# Antibody mutations against an SMI1-KNR4 protein

The target is the SMI1-KNR4 cell-wall protein from *Agreia pratensis*.

Target sequence: MTYSDLAALLRGLPDAEFGSGASEDDISQAEGLIGPLVGEYRSFLEEFGWANIRHLEIFGLGDGTTTANDLVKTTLFERSYGRIPHLVPVENIGTGDLCCVRQVPGTLYDSPVILSPLDSGEADYIEDREGFAHWLIERVKNII

Starting Fv, with heavy (HC) and light (LC) chains each numbered sequentially: VH: EVKLEESGGGLVQPGGSMKLSCAASGFDFDLLQLDWVRQSPEKGLEWVAEIILGPNGVAIHYAESVKGRFTVSRDDSKSSVYLQMNSLRAEDTGIYYCSGLFFQYWGQGTLVTVSA VL: QVVLTQSPGIMSASPGEKVTITCSASSSIFALYWFQQKPGTSPKLWIYSTSNLASGVPARFRGSGSGTSYSLTISRMEAEDAATYYCQQFSRNDYTFGGGTKLEIK

The predicted pose of the binder on its target:
């Protein structure tokens, strides 16, 4: 339901750029390197891969990833500096703070989107309780 | 303390082979991310190869200039990463560094000279 | 492939001077990295993700930039800052370095 609303919104954006969607092999390889990718963010990776919506860059997988929006390297880079254990960044908000989904062991469902401030390795507060799709819909509406 | 030490450099003829070693300590080797980078006066710093170890997977990438000639491998029992260099060319001459955790740590380098 | 062009190639600065080194990318990048190298030593990570100082880097250093235009600034030059500085970007399968800027003390 909420993911379907996101997908419809994204497809209707005239100036947005997307990938062609990540394959099951792309996602499986990424999971081998960074851990589980589940829920609405996984659905986004499968359908779109990544997104550029004006200045908004959503990290992802698949053909056409750029220097800074590759999900695997961004996640591993941030972890190597001790910044976000068990968080998978989905967007950098331009100050070095990251919007992330949390990898929760044993769950098949989305975590809420969490803001991870630059100066905190584990600082988190819930950016959006309803999850990735609702969060991204609101992000897109706020930049139109 | 994280440490990286390269070894195995030396003089080799064009078309020859050489194997470099990078001994790593202070890392959790199961989570190792490591690059090989070389430096020469003509080309400056040049990325060569990368190995990424995850909990359930491995990824290895090569620069286009070395693809097909160089191979990265590892030996977890020795906490070491290797660079097998085959079909060496004069332009492969340089100081070879291993660098870990996205370039946070660097070894001291080992010199490779490819000359007739 | 992204090409990084550093400017200037060589410069000198007196103690206390402000120093600015630039790095231009051939296409837009998200973040830039800076390395310091002194003769006879390996490079050291100096600034990561455009503006974050690596551990042990003096506070007089600052990184900035976005898109295709990036800089490293030293607010007050000190003798120990004499070195060659390299910029770098990384992508999934393509790390590229700039040609370097040699900074000398007067």
């Amino acid at each position: 339901m909420t993911y379907s609303d996101l997908a419809a919104l994204l497809r209707g954006l005239p100036d947005a750029e997307f990938g062609s969607g990540a394959s099951e092999d792309d996602i499986s390889q990424a999971e081998g390197l960074i851990g589980p990718l589940v829920g609405e963010y996984r659905s986004f990776l499968e359908e779109f891969g990544w997104a550029n919506i004006r200045h908004l860059e959503i990290f992802g997988l698949g053909d056409g990833t750029t220097t800074a929006n590759d999900l695997v390297k961004t996640t591993l880079f941030e972890r190597s500096y001790g910044r976000i254990p068990h968080l998978v960044p989905v967007e950098n908000i331009g100050t070095g703070d990251l919007c992330c989904v949390r990898q929760v062991p044993g769950t098949l469902y989305d975590s809420p989107v969490i803001l991870s401030p630059l100066d905190s390795g584990e600082a988190d507060y819930i950016e959006d309780r309803e999850g990735f799709a609702h969060w991204l819909i609101e992000r897109v509406k706020n930049i139109i | 303390e994280v440490k990286l030490e390269e070894s195995g450099g030396g003089l080799v003829q064009p078309g020859g082979s050489m194997k470099l070693s990078c001994a790593a300590s202070g890392f959790d080797f199961d989570l190792l991310q490591l690059d090989w980078v070389r430096q020469s006066p003509e080309k400056g710093l040049e990325w060569v190869a990368e190995i990424i170890l995850g909990p359930n997977g491995v990824a290895i990438h090569y620069a286009e200039s070395v693809k097909g000639r160089f191979t990265v491998s590892r030996d977890d029992s020795k906490s070491s990463v290797y660079l097998q260099m085959n079909s060496l060319r004069a332009e492969d001459t340089g100081i070879y560094y291993c660098s870990g955790l996205f370039f946070q740590y660097w070894g001291q380098g080992t010199l490779v000279t490819v000359s007739a | 492939q992204v090409v990084l062009t550093q400017s200037p190639g060589i410069m000198s600065a007196s103690p206390g001077e402000k120093v600015t080194i630039t790095c231009s990318a051939s296409s837009s990048i998200f973040a830039l990295y800076w390395f310091q190298q002194k003769p006879g030593t390996s490079p050291k990570l100096w600034i990561y993700s455009t503006s974050n100082l690596a551990s042990g880097v003096p506070a007089r250093f600052r990184g900035s930039g976005s898109g295709t235009s990036y800089s490293l600034t030293i607010s007050r030059m000190e003798a120990e800052d004499a070195a060659t500085y390299y910029c770098q970007q990384f992508s999934r399968n393509d790390y590229t370095f700039g040609g370097g800027t040699k900074l000398e003390i007067k």

All structures and outcomes described here are computed, and none has been measured experimentally.

## 1. HC F102Y

HC F102Y, in CDR-H3, is disfavored by the calculation relative to the starting design, which serves as the first parent. The mutation adds a hydroxyl to an aromatic ring. Neither design can be placed on the target with confidence, so contacts cannot explain the difference, and Phe102 stays.

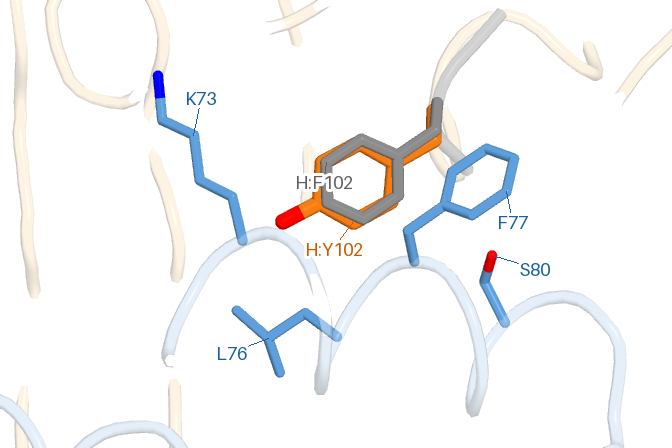
HC F102Y near target Lys73, Leu76, Phe77 and Ser80, with the old side chain in gray, the new one in orange and target residues in blue. These views use one predicted model apiece and draw its polar contacts as dashes; only those that persist from model to model count as bonds in the text.

## 2. HC P55L + LC Y48I + LC F90N

HC P55L + LC Y48I + LC F90N is computed to be unfavorable. It removes a proline from CDR-H2 and aromatic rings from the LC framework and CDR-L3. The binding mode remains uncertain, no mutation can be singled out, and the parent is retained.

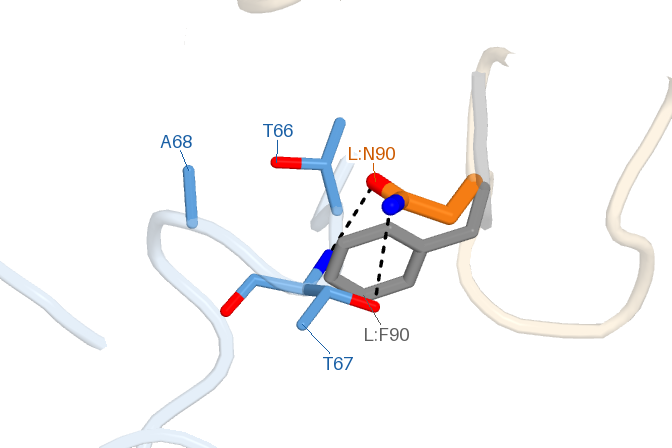
LC F90N near target Thr66, Thr67 and Ala68, with the old binder superposed on the new pose.

## 3. HC G57A

HC G57A is predicted to strengthen binding greatly. A well-defined complex now emerges, in which this CDR-H2 alanine makes a backbone-to-backbone hydrogen bond with target Gly32 and rests against Gly32 and Leu33, both in a helix. Glycine could form the same bond, so the benefit plausibly comes from the methyl group, which adds nonpolar surface and restricts the loop's flexibility. This design becomes the parent.

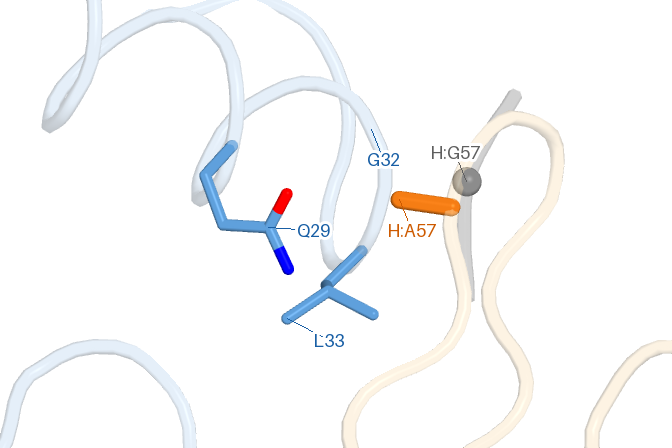
HC G57A with target Gln29, Gly32 and Leu33.

## 4. HC L31S

The calculation favors HC L31S, which is carried forward. Neither leucine nor serine at this CDR-H1 position maintains contact with the target. Elsewhere, the backbone of LC Arg92 gains a hydrogen bond to target Lys73, while HC Ala59 loses its packing against target Leu33. The effect appears indirect, perhaps a small adjustment in how the Fv sits.

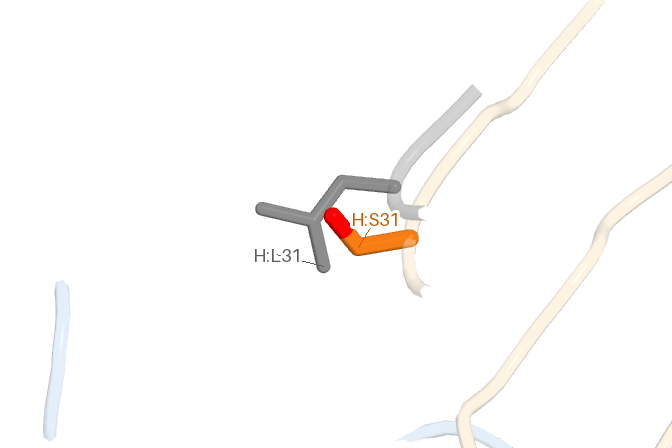
HC L31S, with no target residue near enough to be drawn.

## 5. LC N52H

LC N52H is computed to be roughly neutral. In CDR-L2, Asn52 only grazes target Leu118, and histidine makes no persistent contact. The hydrogen bond from LC Arg92 to target Lys73 also disappears at no evident cost, suggesting that it contributes little. The parent is unchanged.

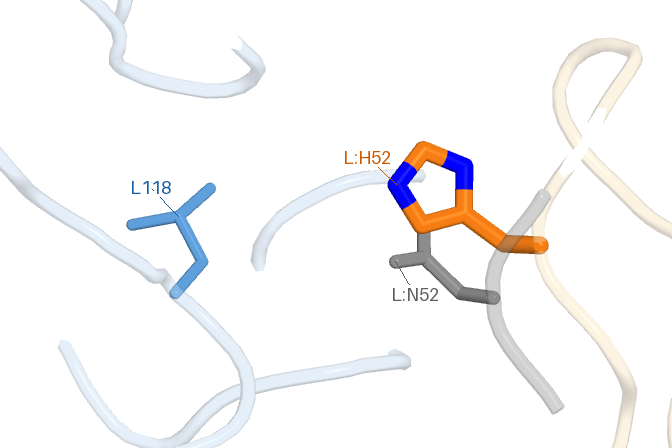
LC N52H beside target Leu118.

## 6. HC V58T + LC R92Y + LC N93E

HC V58T + LC R92Y + LC N93E leaves predicted binding about the same and is not adopted. HC Thr58 preserves valine's backbone hydrogen bond to target Gln29. In CDR-L3, Arg92 packs against target Thr65 and Asp70, forms a salt bridge with Asp70 and bonds to Lys73; tyrosine exchanges these for a backbone hydrogen bond to target Thr67. LC position 93 has no lasting contact with either side chain. HC Ala59 regains target Leu33, while LC Leu45 loses target Tyr81. The salt bridge is either dispensable or offset by the other changes.

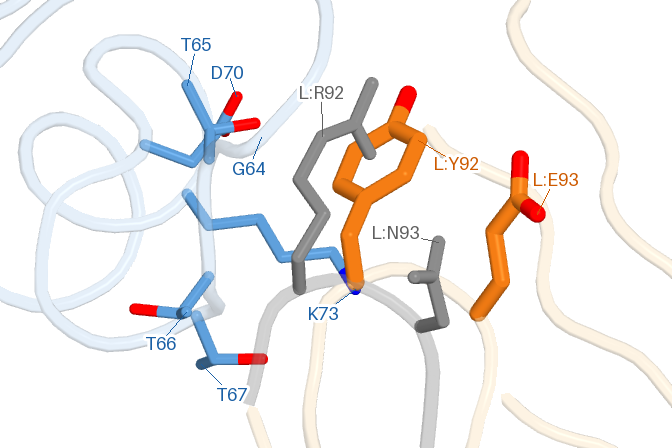
LC R92Y + LC N93E with target Gly64, Thr65, Thr66, Thr67, Asp70 and Lys73.

## 7. HC P55M + LC R92S + LC N93I

HC P55M + LC R92S + LC N93I is predicted to weaken binding, so the parent stands. HC Pro55 brushes target Gly32 and Leu33, whereas methionine bonds to Gly32 backbone to backbone. LC Ser92 trades the arginine's contacts for a backbone hydrogen bond to target Thr67, and LC Ile93 comes marginally into contact with target Thr67 and Lys73. Since tyrosine makes a similar trade in trial 6 without a net penalty, the loss may instead reflect serine's small size, the added isoleucine or removal of the rigid proline.

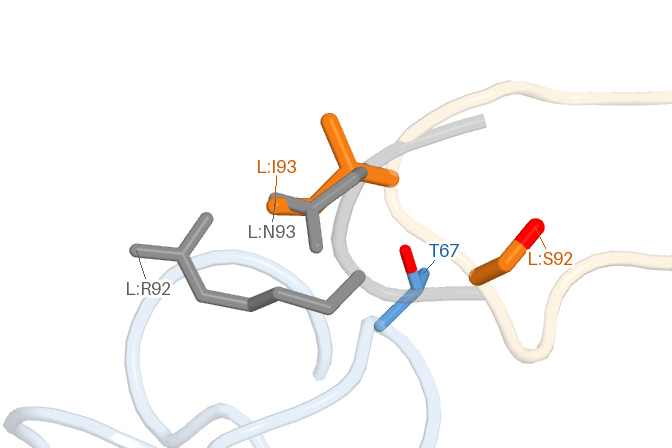
LC R92S + LC N93I near target Thr67, with the old binder superposed on the new pose.

## 8. HC V58T + HC L101N + LC A31I

HC V58T + HC L101N + LC A31I is computed to be favorable and becomes the parent. HC Thr58 again keeps the bond to target Gln29, and LC position 31, in CDR-L1, has no stable contact before or after. In CDR-H3, Asn101 settles against target Ser80, which leucine scarcely reaches; a polar amide may be the better neighbor for a serine.

The surrounding interface also shifts. HC Ile52 moves from target Leu76 to Lys73, HC Phe102 gains packing on Lys73, and LC Arg92 meets target Thr66. HC Gln104 loses its bond to the target Ser80 backbone, and LC Tyr33 leaves target Phe77. The gain can be assigned only to the combination.

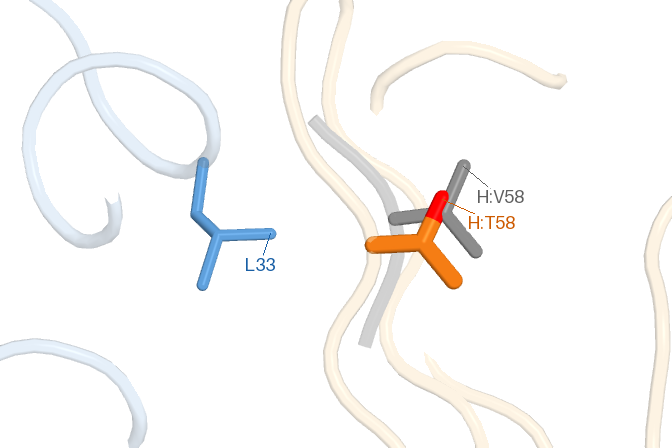
HC V58T beside target Leu33.

## 9. HC T58R + HC N101S + LC Y48F

The calculation strongly disfavors HC T58R + HC N101S + LC Y48F, and the set is discarded. HC Arg58 retains the backbone bond to target Gln29, but the shorter HC Ser101 hardly reaches target Ser80. LC Tyr48 lies against target Phe77 and Tyr81, whereas phenylalanine keeps only Tyr81.

HC Ile52 and LC Asn93 lose their contacts with target Lys73, and LC Arg92 leaves target Thr66. Added packing of HC Ile52, LC Tyr33 and LC Leu45 on target Leu76, Phe77 and Tyr81, respectively, does not compensate. A poorer fit along this helix is a plausible cause, although the mutations are not tested separately.

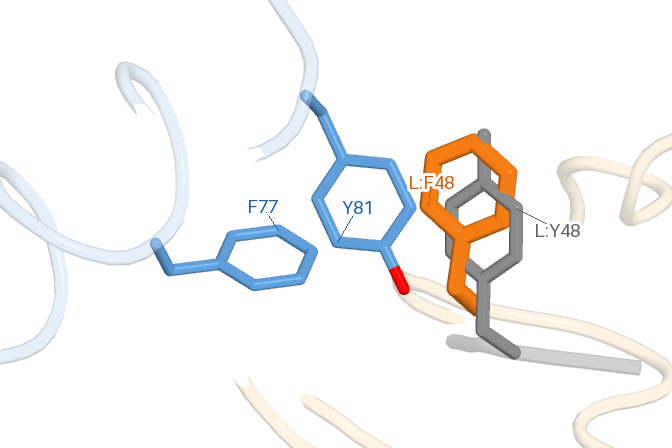
LC Y48F with target Phe77 and Tyr81.

## 10. HC E50D

HC E50D is predicted to weaken binding sharply and is rejected. Both acids at this CDR-H2 position form a salt bridge with target Lys73. The variant even adds packing of HC Ile52 on target Leu33 and Leu76, and restores the bond from HC Gln104 to the target Ser80 backbone. The contacts therefore do not account for the result. Aspartate is one methylene shorter, and may reach the lysine only with strained geometry.

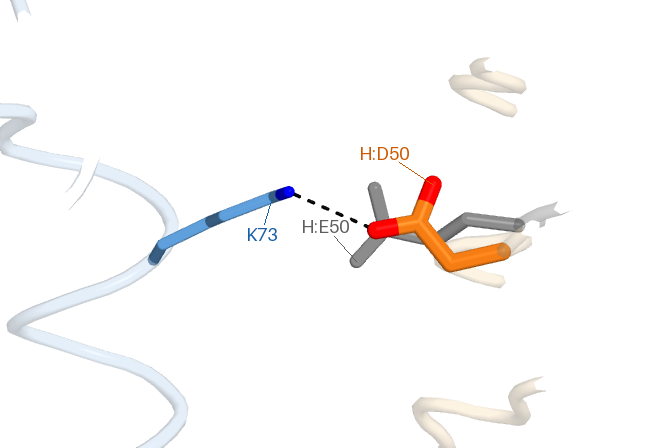
HC E50D with target Lys73.

## 11. LC N52R

The calculation is essentially indifferent to LC N52R, so Asn52 remains. Asparagine has no sustained target contact in this parent, and the longer arginine just reaches target Leu118. Together with trial 5, this suggests that the position is peripheral.

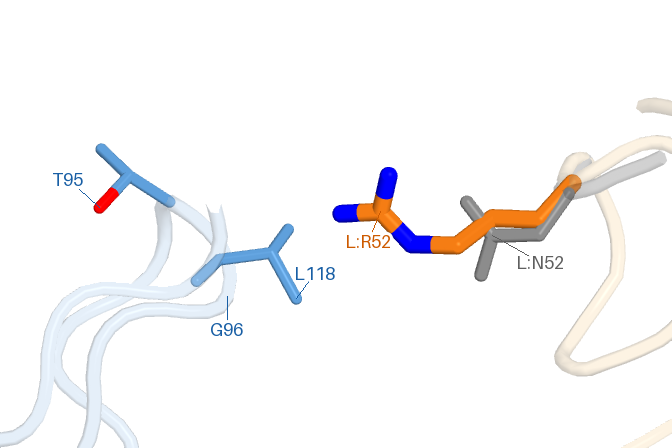
LC N52R near target Thr95, Gly96 and Leu118.

## 12. HC N56T

HC N56T has little effect on predicted binding and is not kept. Threonine preserves this CDR-H2 residue's backbone-to-backbone hydrogen bond with target Gly32 but loses asparagine's packing there, and LC Arg92 slips from target Thr66. The main chain seems to supply the more important interaction.

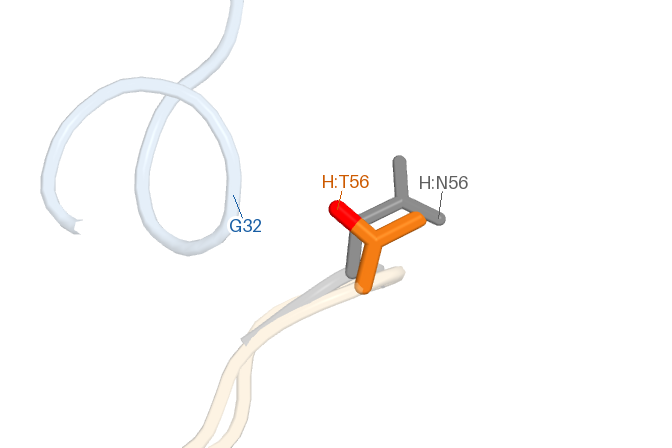
HC N56T with target Gly32.

## 13. LC I29V + LC F30K + LC D94P

LC I29V + LC F30K + LC D94P is favored by the calculation and becomes the parent. In CDR-L1, Phe30 rests on target Ala68; lysine keeps that contact and adds a salt bridge to Glu57 on a target strand. Its long aliphatic stem and charged tip suit this pair of neighbors.

LC positions 29 and 94 make no regular target contact in either design. Nevertheless, the backbones of LC Phe90 and Ser91 gain hydrogen bonds to target Thr67, while LC Asn93 loses its bond to target Lys73. The salt bridge is an attractive explanation, but Pro94 may also help by shaping CDR-L3.

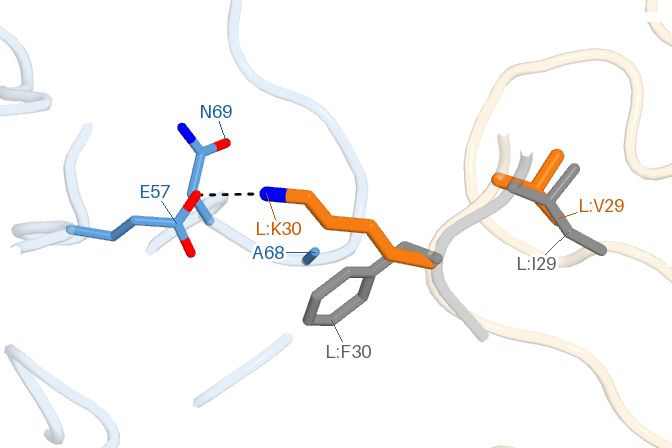
LC I29V + LC F30K with target Glu57, Ala68 and Asn69.

## 14. HC L34I + LC F90L + LC R92Y

HC L34I + LC F90L + LC R92Y is computed to be unfavorable, leaving the parent in place. HC position 34, in CDR-H1, stays off the interface. LC Leu90 keeps the backbone hydrogen bond to target Thr67 but loses the ring's packing against it. LC Tyr92 sits against target Thr66, which arginine only skims in this parent, and HC Ile52 gains target Leu33. The missing ring may explain the loss, though an internal effect of HC Ile34 is also possible.

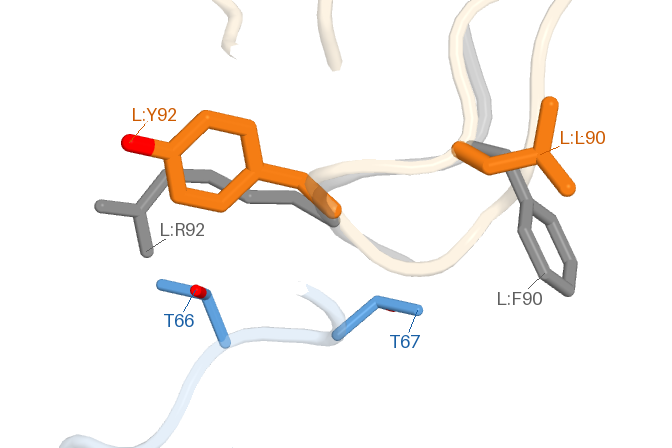
LC F90L + LC R92Y with target Thr66 and Thr67.

## 15. LC R92Y

LC R92Y alone is computed to be about neutral and is not adopted. Tyrosine again packs more closely on target Thr66, but LC Ser91 loses a backbone hydrogen bond to target Thr67. The penalty in trial 14 thus probably involves HC L34I, LC F90L or both.

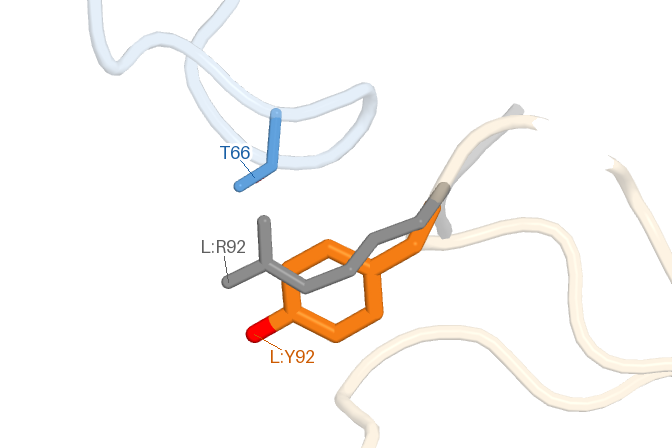
LC R92Y with target Thr66.

## 16. LC L32F

With LC L32F, predicted binding is nearly unchanged, and the parent is retained. Neither side chain at this CDR-L1 position engages the target consistently, so the larger ring offers no apparent advantage.

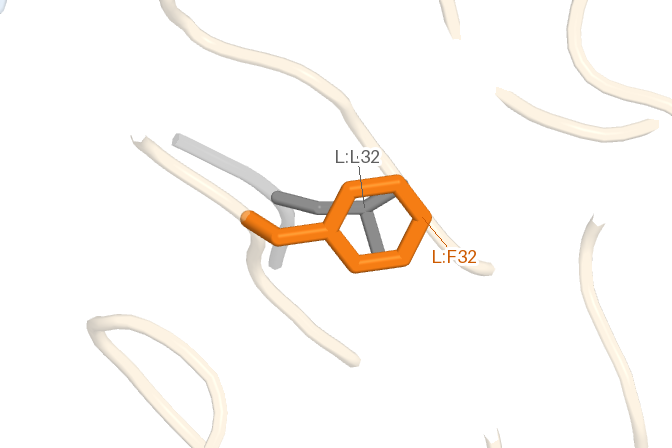
LC L32F, with no target residue within drawing range.

## The final design and the target's preferences

The best design comes from trial 13 and carries HC L31S + G57A + V58T + L101N and LC I29V + F30K + A31I + D94P. It has a confidently modelled interface and is predicted to bind far more strongly than the start.

Final sequence: VH: EVKLEESGGGLVQPGGSMKLSCAASGFDFDSLQLDWVRQSPEKGLEWVAEIILGPNATAIHYAESVKGRFTVSRDDSKSSVYLQMNSLRAEDTGIYYCSGNFFQYWGQGTLVTVSA VL: QVVLTQSPGIMSASPGEKVTITCSASSSVKILYWFQQKPGTSPKLWIYSTSNLASGVPARFRGSGSGTSYSLTISRMEAEDAATYYCQQFSRNPYTFGGGTKLEIK

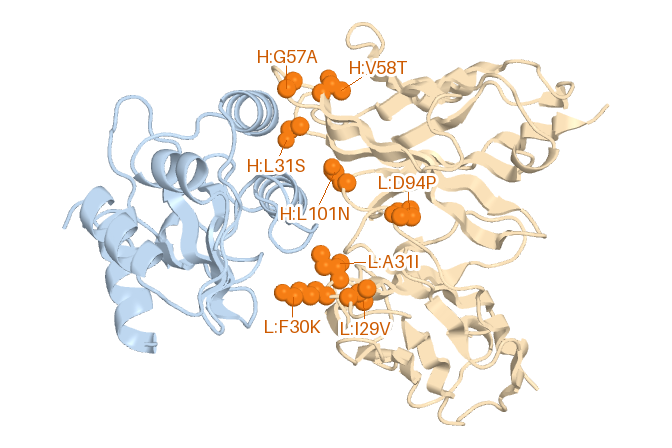
The final complex, with the target in pale blue, the binder in pale orange and side chains that differ from the start as orange spheres.

At the target helix bearing Gln29, Gly32 and Leu33, the predictions favor backbone hydrogen bonds from HC positions 56 to 58, with alanine rather than glycine at 57. Around target Lys73, they favor the full reach of glutamate at HC 50, accompanied by nonpolar packing from HC Ile52 and a hydrogen bond from LC Tyr95.

Further along that second helix, the favored design presents aromatic rings, with HC Phe102 on target Lys73, Leu76 and Phe77, and LC Tyr48 on target Phe77 and Tyr81. The amides HC Asn101 and Gln104 meet target Ser80, and Gln104 also lies against Tyr81. At the target loop containing Thr67 and Ala68, it combines backbone bonds from LC Phe90 and Ser91 with packing from LC Phe90, Lys30 and Ile31, while the positive charge of Lys30 reaches target Glu57.

Changes at LC 32, LC 52 and HC 56, and tyrosine at LC 92, offer little predicted gain. The predictions argue most clearly against shortening HC Glu50 or returning HC Ala57 to glycine, and also against tyrosine at HC 102, though only in the uncertain starting complex. Replacements of HC Pro55, HC Asn101, LC Tyr48 and LC Phe90 occur only within disfavored combinations, so these residues are best kept, with their individual contributions unresolved.